# An antibody Fv against a helical face of a DUF305 protein

The surface covered by this antibody lay on the helices of a DUF305 domain-containing protein from Hyphomicrobiales. Alanines and valines formed a low, nonpolar patch, bordered by charged and polar side chains. All structures and binding outcomes described here came from computation, and none was measured.

Target sequence: MTMDHGAMAPAATARTPADKAFAASNEEMMKGMEVKPSGDPDRDFVAMMLPHHRGAVEMAKVELQYGKDPELRKLAADIVKAQAVEIAQMQAWQGKRGK

Starting Fv: VH: QVQLQESGPGLVKPSETLSLTCTVSGGSRNINRDNFGWIRQPPGKGLEWIGSILFSVVPEYNPSLKSRVTISVDTSKNQFSLKMNSMTAADTAVYYCAREAIVVDLETGAAFKGILAYWGQGTLVTVSS VL: QSALTQPPSVSGAPGQRVAISCTGSSANIGKIKFVHWYQQLPRTAPKLLIYGNNKRPSGVPDRFSGSQSGTSASLVITGLQPEDEADYFCQSADSNDDYEVFGTGTKVTVL

Computed backbone of the complex, before any changes:
């Protein structure tokens, strides 16, 4: 074997900056959602949904940075606005319960 | 506690671009999840909202200023910035940066946005030849 | 951008009650959903005084109160004190919650 096909590292893995950003946001979200059951479904809901929503915001940021479709870019901006309110709601719930 | 400090030139020539920076300290160490705003006040006059930026990425601007304003965030420096093109004497003002908050009333579900909870001390920008 | 209308000035003696109105102008009719209020002491930055119509942040005395009804909001100061001499600004948002709008400002003078 005289040609190193491994060095071409999959044209599919010649990742664009957007590919890397999407992968990073997804990995961080999945890591944060690994929540051990506490026995309290309200607490567990918030513990999982906060990283989920933050991940959605990070994916929307990728669209706003690299995306070109005006309709999807508007959707991404609207996602950030809506998720910001929902994140604040969950954080307020945690603060009320001393967490 | 959150502290904000404006920095930049105090004097700008007509038609030139104003560049101001706000340094954020004493609060969240990662400002990419925070909301910020710029407000100005001409001497002896009222407050005018210039624009805000949500989660470091979604700006909204005062429609009367939108064509010449850009707000951006540098999370690595805990800074956000205002750029305003084509300055005129009418733009002479004290410029404030601020951190915005969203507060939720859990009993009613109401979310109150746009709360300018923390303000910088302000910096006077004079536009003069 | 349109401004919310406030009286230019109000005054009262120490211990008295003063009220400051905040209303939408005819150009931007009736878009007040929430009102926040800011106090600006002489030569200082504004400070949050009331948010969400009637809620006081920690450290704000209960002699400051706010209300909202219809297209108007009001800030009331009871037991007026010399340190309350300041400019007061209301703030709300446009109908889509995209843009922030300040009131014209009210100077409170303590006699």
């Amino acid at each position: 074997m005289t040609m190193d096909h491994g060095a071409m590292a999959p044209a599919a893995t010649a990742r664009t900056p957007a590919d890397k950003a999407f992968a990073a946001s997804n990995e961080e979200m999945m890591k944060g959602m690994e929540v051990k059951p506490s026995g309290d479904p309200d607490r567990d809901f918030v513990a999982m949904m906060l990283p989920h929503h933050r991940g959605a915001v990070e994916m929307a940021k990728v669209e706003l940075q690299y995306g070109k479709d005006p309709e999807l870019r508007k959707l991404a901006a609207d996602i950030v606005k809506a998720q910001a309110v929902e994140i604040a709601q969950m954080q307020a719930w945690q603060g009320k319960r001393g967490k | 506690q959150v502290q904000l400090q404006e920095s930049g030139p105090g004097l700008v020539k007509p038609s030139e671009t104003l560049s101001l920076t706000c340094t954020v300290s004493g609060g969240s160490r990662n400002i990419n999840r925070d909301n910020f705003g710029w407000i100005r006040q001409p001497p002896g006059k009222g407050l005018e909202w210039i624009g805000s930026i949500l989660f470091s990425v979604v700006p909204e601007y005062n429609p009367s200023l939108k064509s010449r304003v850009t707000i951006s965030v540098d999370t690595s420096k805990n800074q956000f910035s205002l750029k305003m093109n084509s300055m005129t004497a009418a733009d002479t003002a004290v410029y404030y940066c601020a951190r915005e908050a969203i507060v939720v009333d859990l009993e009613t579900g109401a979310a109150f946005k746009g709360i300018l909870a923390y303000w910088g001390q302000g910096t006077l920008v004079t536009v003069s030849s | 951008q349109s401004a919310l209308t406030q009286p230019p000035s109000v005054s009262g003696a120490p211990g008295q009650r003063v009220a400051i109105s905040c209303t939408g102008s005819s150009a931007n009719i009736g878009k007040i959903k929430f009102v926040h209020w800011y106090q600006q002491l002489p030569r200082t930055a504004p400070k949050l005084l009331i948010y969400g119509n009637n809620k006081r942040p920690s450290g704000v005395p209960d002699r400051f109160s706010g209300s909202q009804s219809g297209t108007s909001a009001s800030l009331v100061i009871t037991g007026l004190q010399p340190e309350d001499e300041a400019d007061y600004f209301c703030q709300s948002a446009d109908s889509n919650d995209d843009y922030e709008v300040f009131g014209t400002g009210t100077k409170v003078t303590v006699l």

Antibody residues are marked HC (heavy chain) or LC (light chain), and unmarked residues belong to the target. Numbering runs sequentially along each chain, without an antibody numbering scheme.

Initially, CDR-H2 laid HC L54, HC F55, HC V57 and HC V58 across the patch around V80, while CDR-H3 followed the helix from A84 to K96. HC E60 and LC D98 both formed salt bridges with K81.

## CDR-H1 and CDR-H2 around K61 and V80

HC N32D+R33E+F55Y+E60D had higher predicted affinity than the starting Fv and became the current lead. HC R33 had sat near the similarly positive R54, whereas glutamate formed a salt bridge with it, albeit close to the negative E58. HC Y55 kept the phenylalanine's contacts with V57, V80 and A84 but lost I87. HC D32 preserved a backbone hydrogen bond to K61, and HC D60 the bridge to K81. The charge reversal may have helped, but its effect was not isolated.

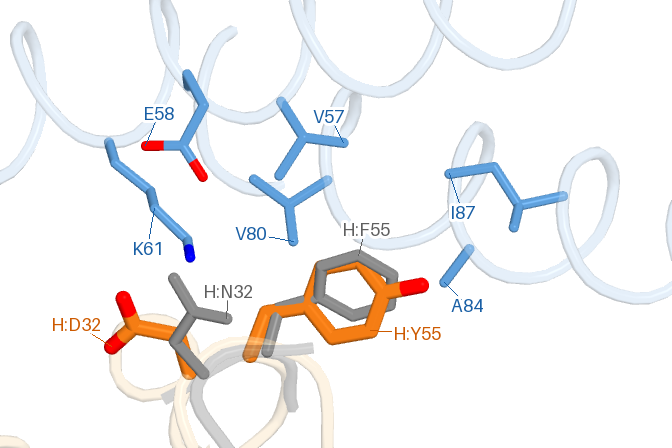
HC F55Y and HC N32D near V57, K61 and V80, with old side chains gray, new ones orange and target residues blue. These views use one predicted model apiece and draw its polar contacts as dashes; only those that persist from model to model count as bonds in the text.

With HC L54E+S56Q, predicted affinity was far lower. HC L54 had rested against V80, K81 and A84, while HC S56 only grazed K61. The variant could not be placed reliably, perhaps because burying a carboxylate against nonpolar surface is costly.

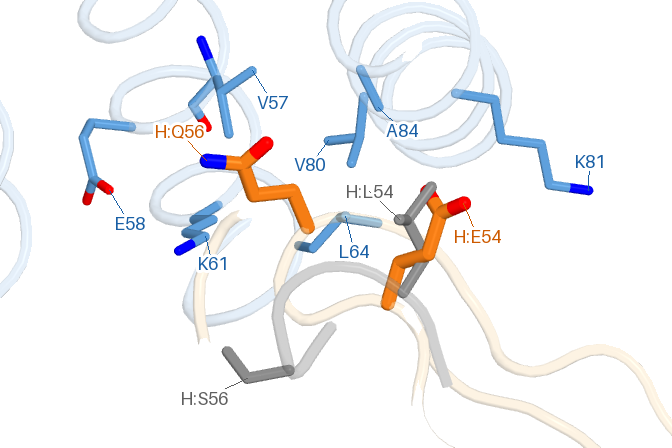
HC L54E+S56Q, overlaid on the earlier pose, near K61, V80, K81 and A84.

HC D32T+L54R also lowered predicted affinity sharply, leaving no dependable binding geometry. It altered both the residue hydrogen-bonded to K61 and the same leucine. Arginine would plausibly fit poorly there, bringing a long, positive side chain beside K81.

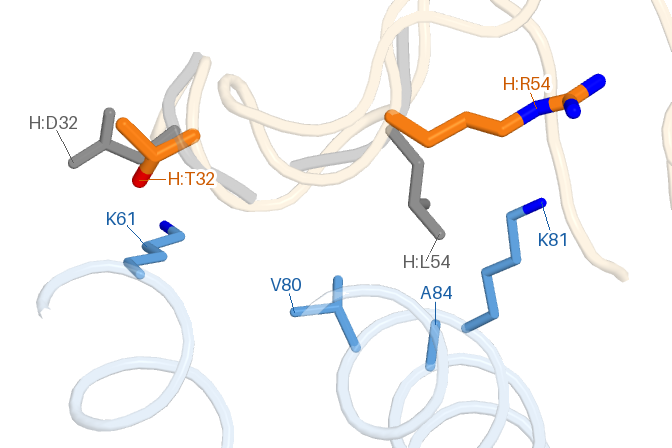
HC D32T+L54R, overlaid on the earlier pose, near K61, V80, K81 and A84.

## CDR-H3 and its neighbours along A77 to K96

For HC V104L+E107T, predicted affinity fell far below that of the current lead. HC V104 had lain against A88 and Q89, and HC E107 had brushed K96. No trustworthy pose emerged, so crowding by the longer leucine remained a conjecture.

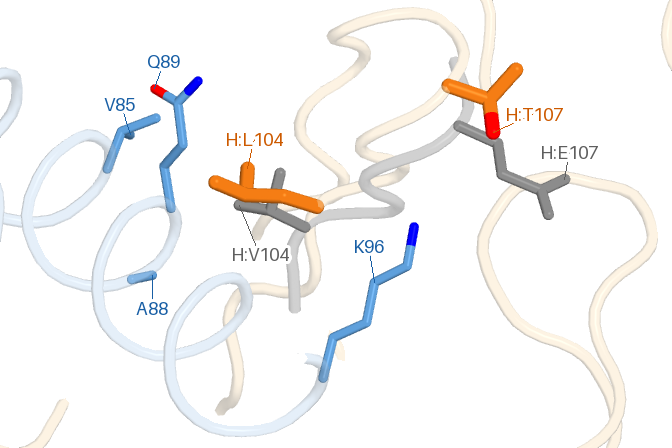
HC V104L+E107T beside V85, A88, Q89 and K96.

HC N35Y+K113I raised predicted affinity and was carried forward. HC position 35 made no steady target contact before or after, and HC I113, like the lysine, only skimmed V85. Elsewhere, HC L106 exchanged packing against K96 for a backbone hydrogen bond, and HC Y55 lost its backbone bond to K61. These shifts did not clearly explain the gain.

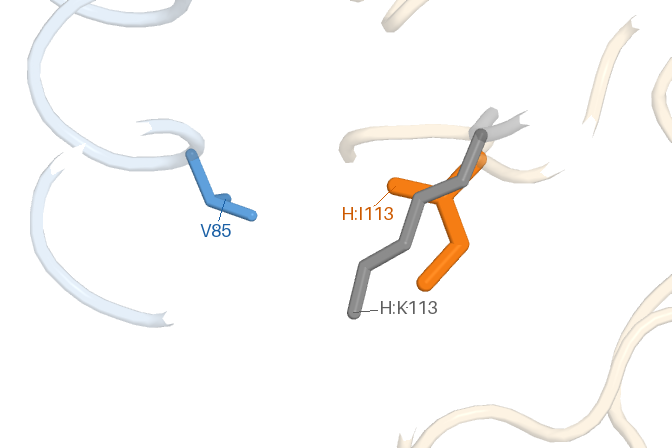
HC K113I beside V85.

HC V58P+G109P gave much lower predicted affinity and no reliable pose. HC V58 had covered A77, V80 and K81, and HC G109 had made a backbone hydrogen bond to Q89. Proline restricts the backbone and lacks an amide hydrogen, so either loop may have been distorted.

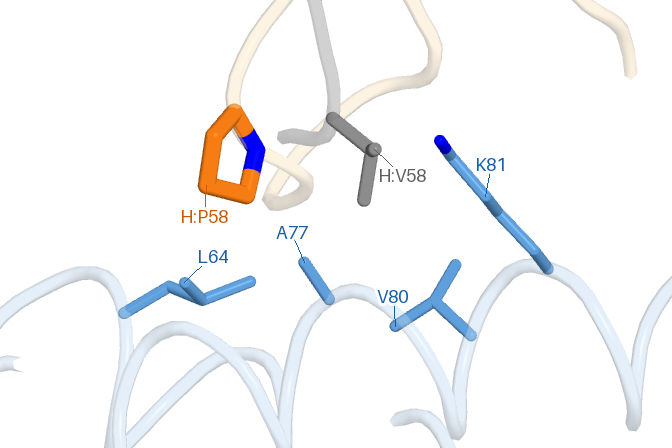
HC V58P, overlaid on the earlier pose, near L64, A77, V80 and K81.

Predicted affinity for HC L54I+I102F was likewise far lower, and its placement was uncertain. HC I102 had fitted against A84, V85 and A88, sharing A84 with HC L54. An aromatic ring, together with altered branching next door, may have disturbed this close fit.

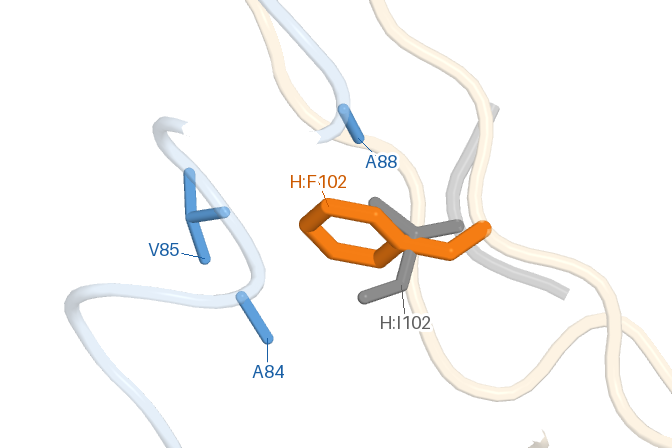
HC I102F beside A84, V85 and A88.

## The K61 and K81 edges of the CDR-H2 patch

HC S56G+E100I showed higher predicted affinity and became the current lead. Glycine gave up the serine's faint contact with K61, and neither residue at HC position 100 steadily touched the target. The contacts offered no explanation, although an effect on loop conformation was possible.

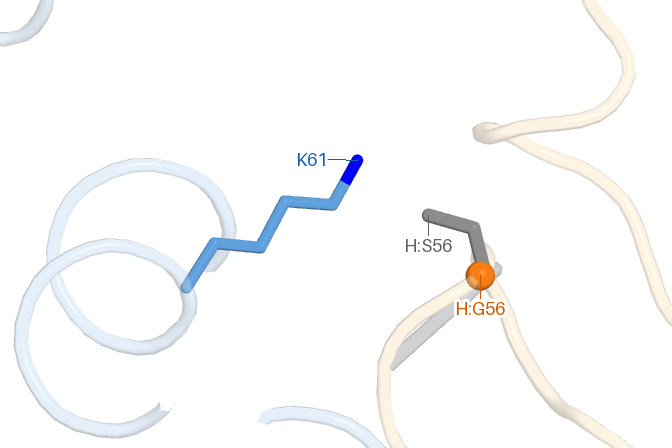
HC S56G beside K61.

HC D32E+L54I had lower predicted affinity than this new lead. The longer HC E32 lost the backbone hydrogen bond and merely brushed K61, while HC I54 scarcely reached V80, K81 and A84. Even conservative replacements appeared to loosen the fit.

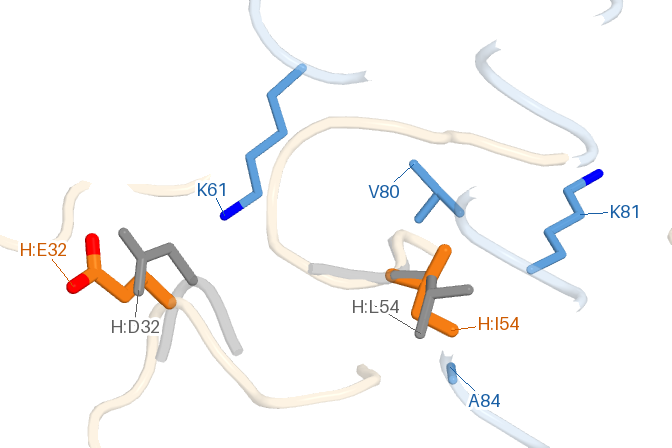
HC D32E+L54I beside K61, V80, K81 and A84.

With HC L54M+Y55E, predicted affinity was again lower. Glutamate formed salt bridges with R54 and K61 and still met V57 and V80, but it lay near E58, and both mutated residues lost A84. The new ion pairs apparently did not repay the lost packing and the added repulsion.

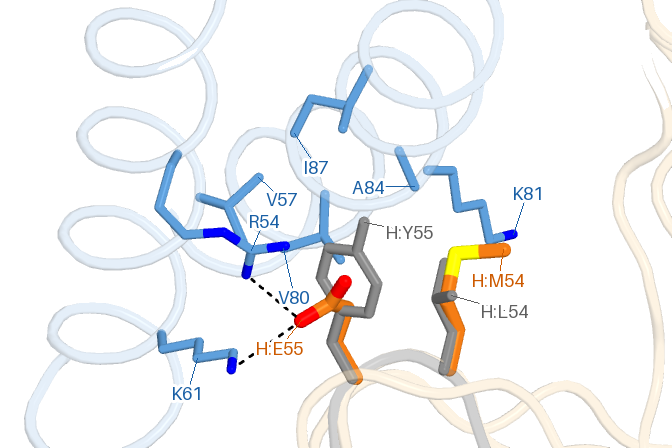
HC L54M+Y55E among R54, V57, K61, V80 and A84.

HC Y55H+D60E brought a large drop in predicted affinity. Histidine lay against K61 and V80, giving up the tyrosine's contacts with V57 and A84. Because HC E60 kept the salt bridge to K81, the smaller, more polar ring was the likelier cause.

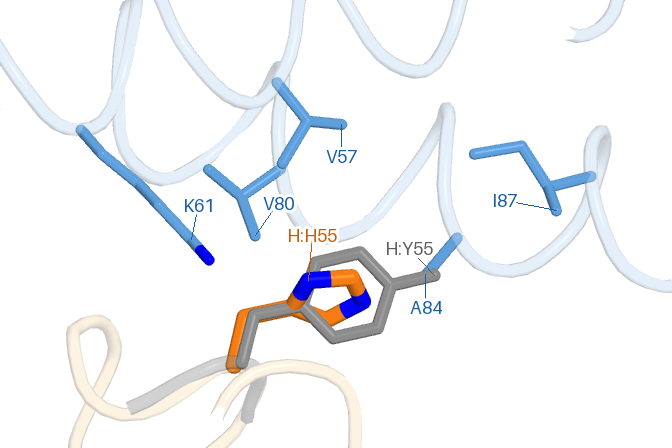
HC Y55H among V57, K61, V80, A84 and I87.

## The nonpolar strip shared by CDR-H2 and CDR-H3

HC L54F+V104L was predicted to have far lower affinity and yielded no credible pose. It enlarged both the leucine over V80, K81 and A84 and the valine over A88, Q89 and A92. The added bulk may have kept the loops from seating together.

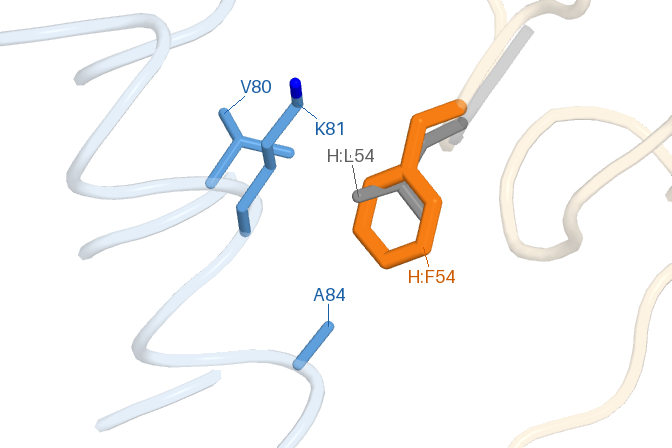
HC L54F beside V80, K81 and A84.

For HC L54Y+A111S, too, predicted affinity was much lower. Tyrosine retained only K81 of the leucine's partners, while HC S111, like the alanine, grazed V85 and Q89. HC Y35 gained contact with A84 as HC I102 lost it, and the backbone hydrogen bonds from HC L106 to K96 and HC G109 to Q89 disappeared, suggesting that CDR-H3 had shifted.

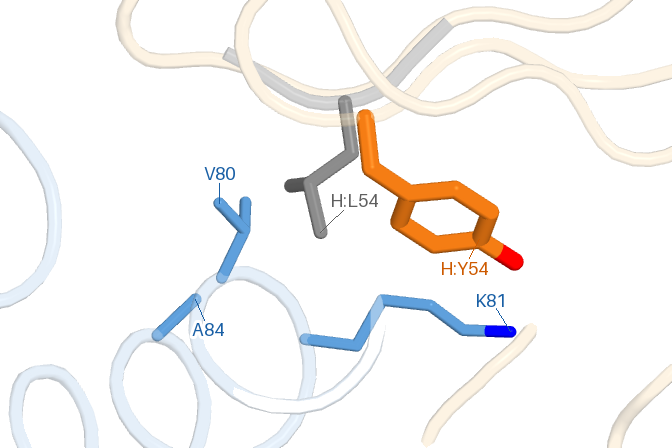
HC L54Y beside V80, K81 and A84.

HC V58W+V104F reduced predicted affinity steeply. Tryptophan kept A77 and K81 but lost V80, and phenylalanine kept Q89 but lost A88 and A92. The same CDR-H3 hydrogen bonds vanished. The large rings probably held the loops away from a surface that valines could approach closely.

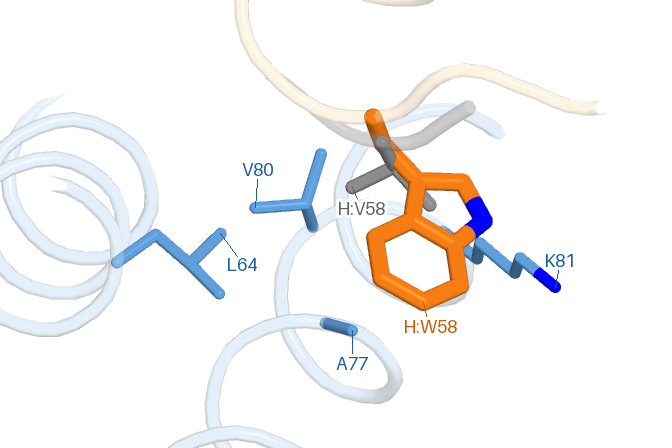
HC V58W among L64, A77, V80 and K81.

HC L54F+V104I had far lower predicted affinity, although both new side chains kept their predecessors' partners. The visible loss was at HC I102, which no longer packed against A84 or A88. Extra bulk on either side may have lifted it off the helix.

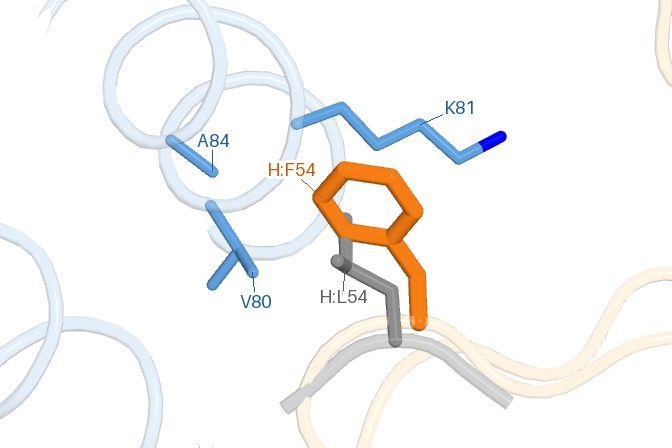
HC L54F with V80, K81 and A84.

With HC L54M+V57D+V58M+L106D, predicted affinity fell far below the current lead's. HC V57 had covered K61, L64 and V80, whereas aspartate made no steady contact. HC D106 kept the backbone bond to K96 but lost A92, HC M54 lost A84, and HC M58 traded K81 for L64. Reduced nonpolar coverage was a plausible cause, though no single mutation could be blamed.

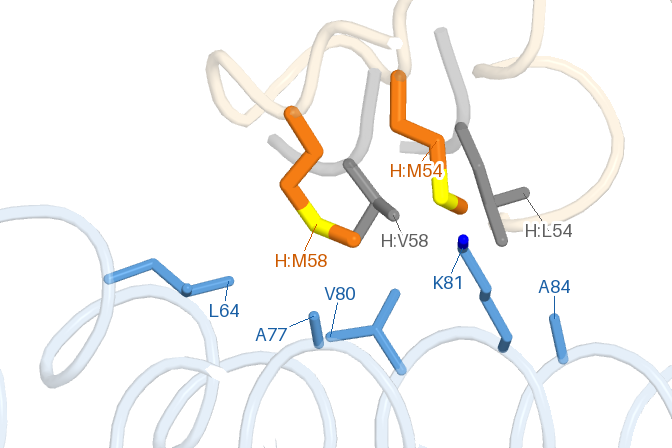
HC V58M and HC L54M among L64, A77, V80, K81 and A84.

## The interface as a whole

The best design combined HC N32D+R33E+F55Y+E60D, HC N35Y+K113I and HC S56G+E100I, with the LC unchanged. Its predicted affinity was far higher than that of the starting Fv, and its interface was modelled with moderate confidence.

Final Fv: VH: QVQLQESGPGLVKPSETLSLTCTVSGGSRNIDEDYFGWIRQPPGKGLEWIGSILYGVVPDYNPSLKSRVTISVDTSKNQFSLKMNSMTAADTAVYYCARIAIVVDLETGAAFIGILAYWGQGTLVTVSS VL: QSALTQPPSVSGAPGQRVAISCTGSSANIGKIKFVHWYQQLPRTAPKLLIYGNNKRPSGVPDRFSGSQSGTSASLVITGLQPEDEADYFCQSADSNDDYEVFGTGTKVTVL

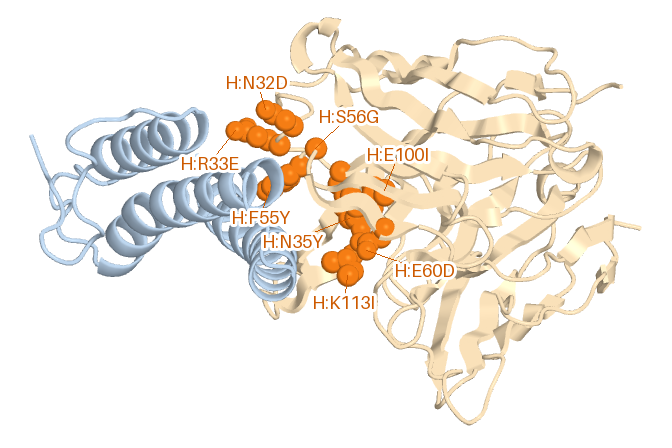
The final complex, with the target pale blue, the antibody pale orange and side chains that differ from the start as orange spheres.

The predictions favored moderately sized aliphatic side chains along the target's nonpolar strip: HC L54, HC V57 and HC V58 around V80, and HC I102, HC V104 and HC L106 from A84 to A92. An aromatic HC Y55 spanned V57, V80 and A84. At the margins, the preferred design held K81 with an acidic HC D60 and made backbone hydrogen bonds to K61, Q89 and K96. It also carried glutamate in place of arginine at HC position 33, although the bridge to R54 did not persist in the final model.

The changes to avoid were charge or added bulk at the packing positions, and proline in the contacting loops. Every variant that replaced HC L54 or HC V104 had lower predicted affinity, though always alongside other mutations. Overall, the predictions favored preserving this aliphatic core while varying the charged rim and the loop residues that made little direct contact.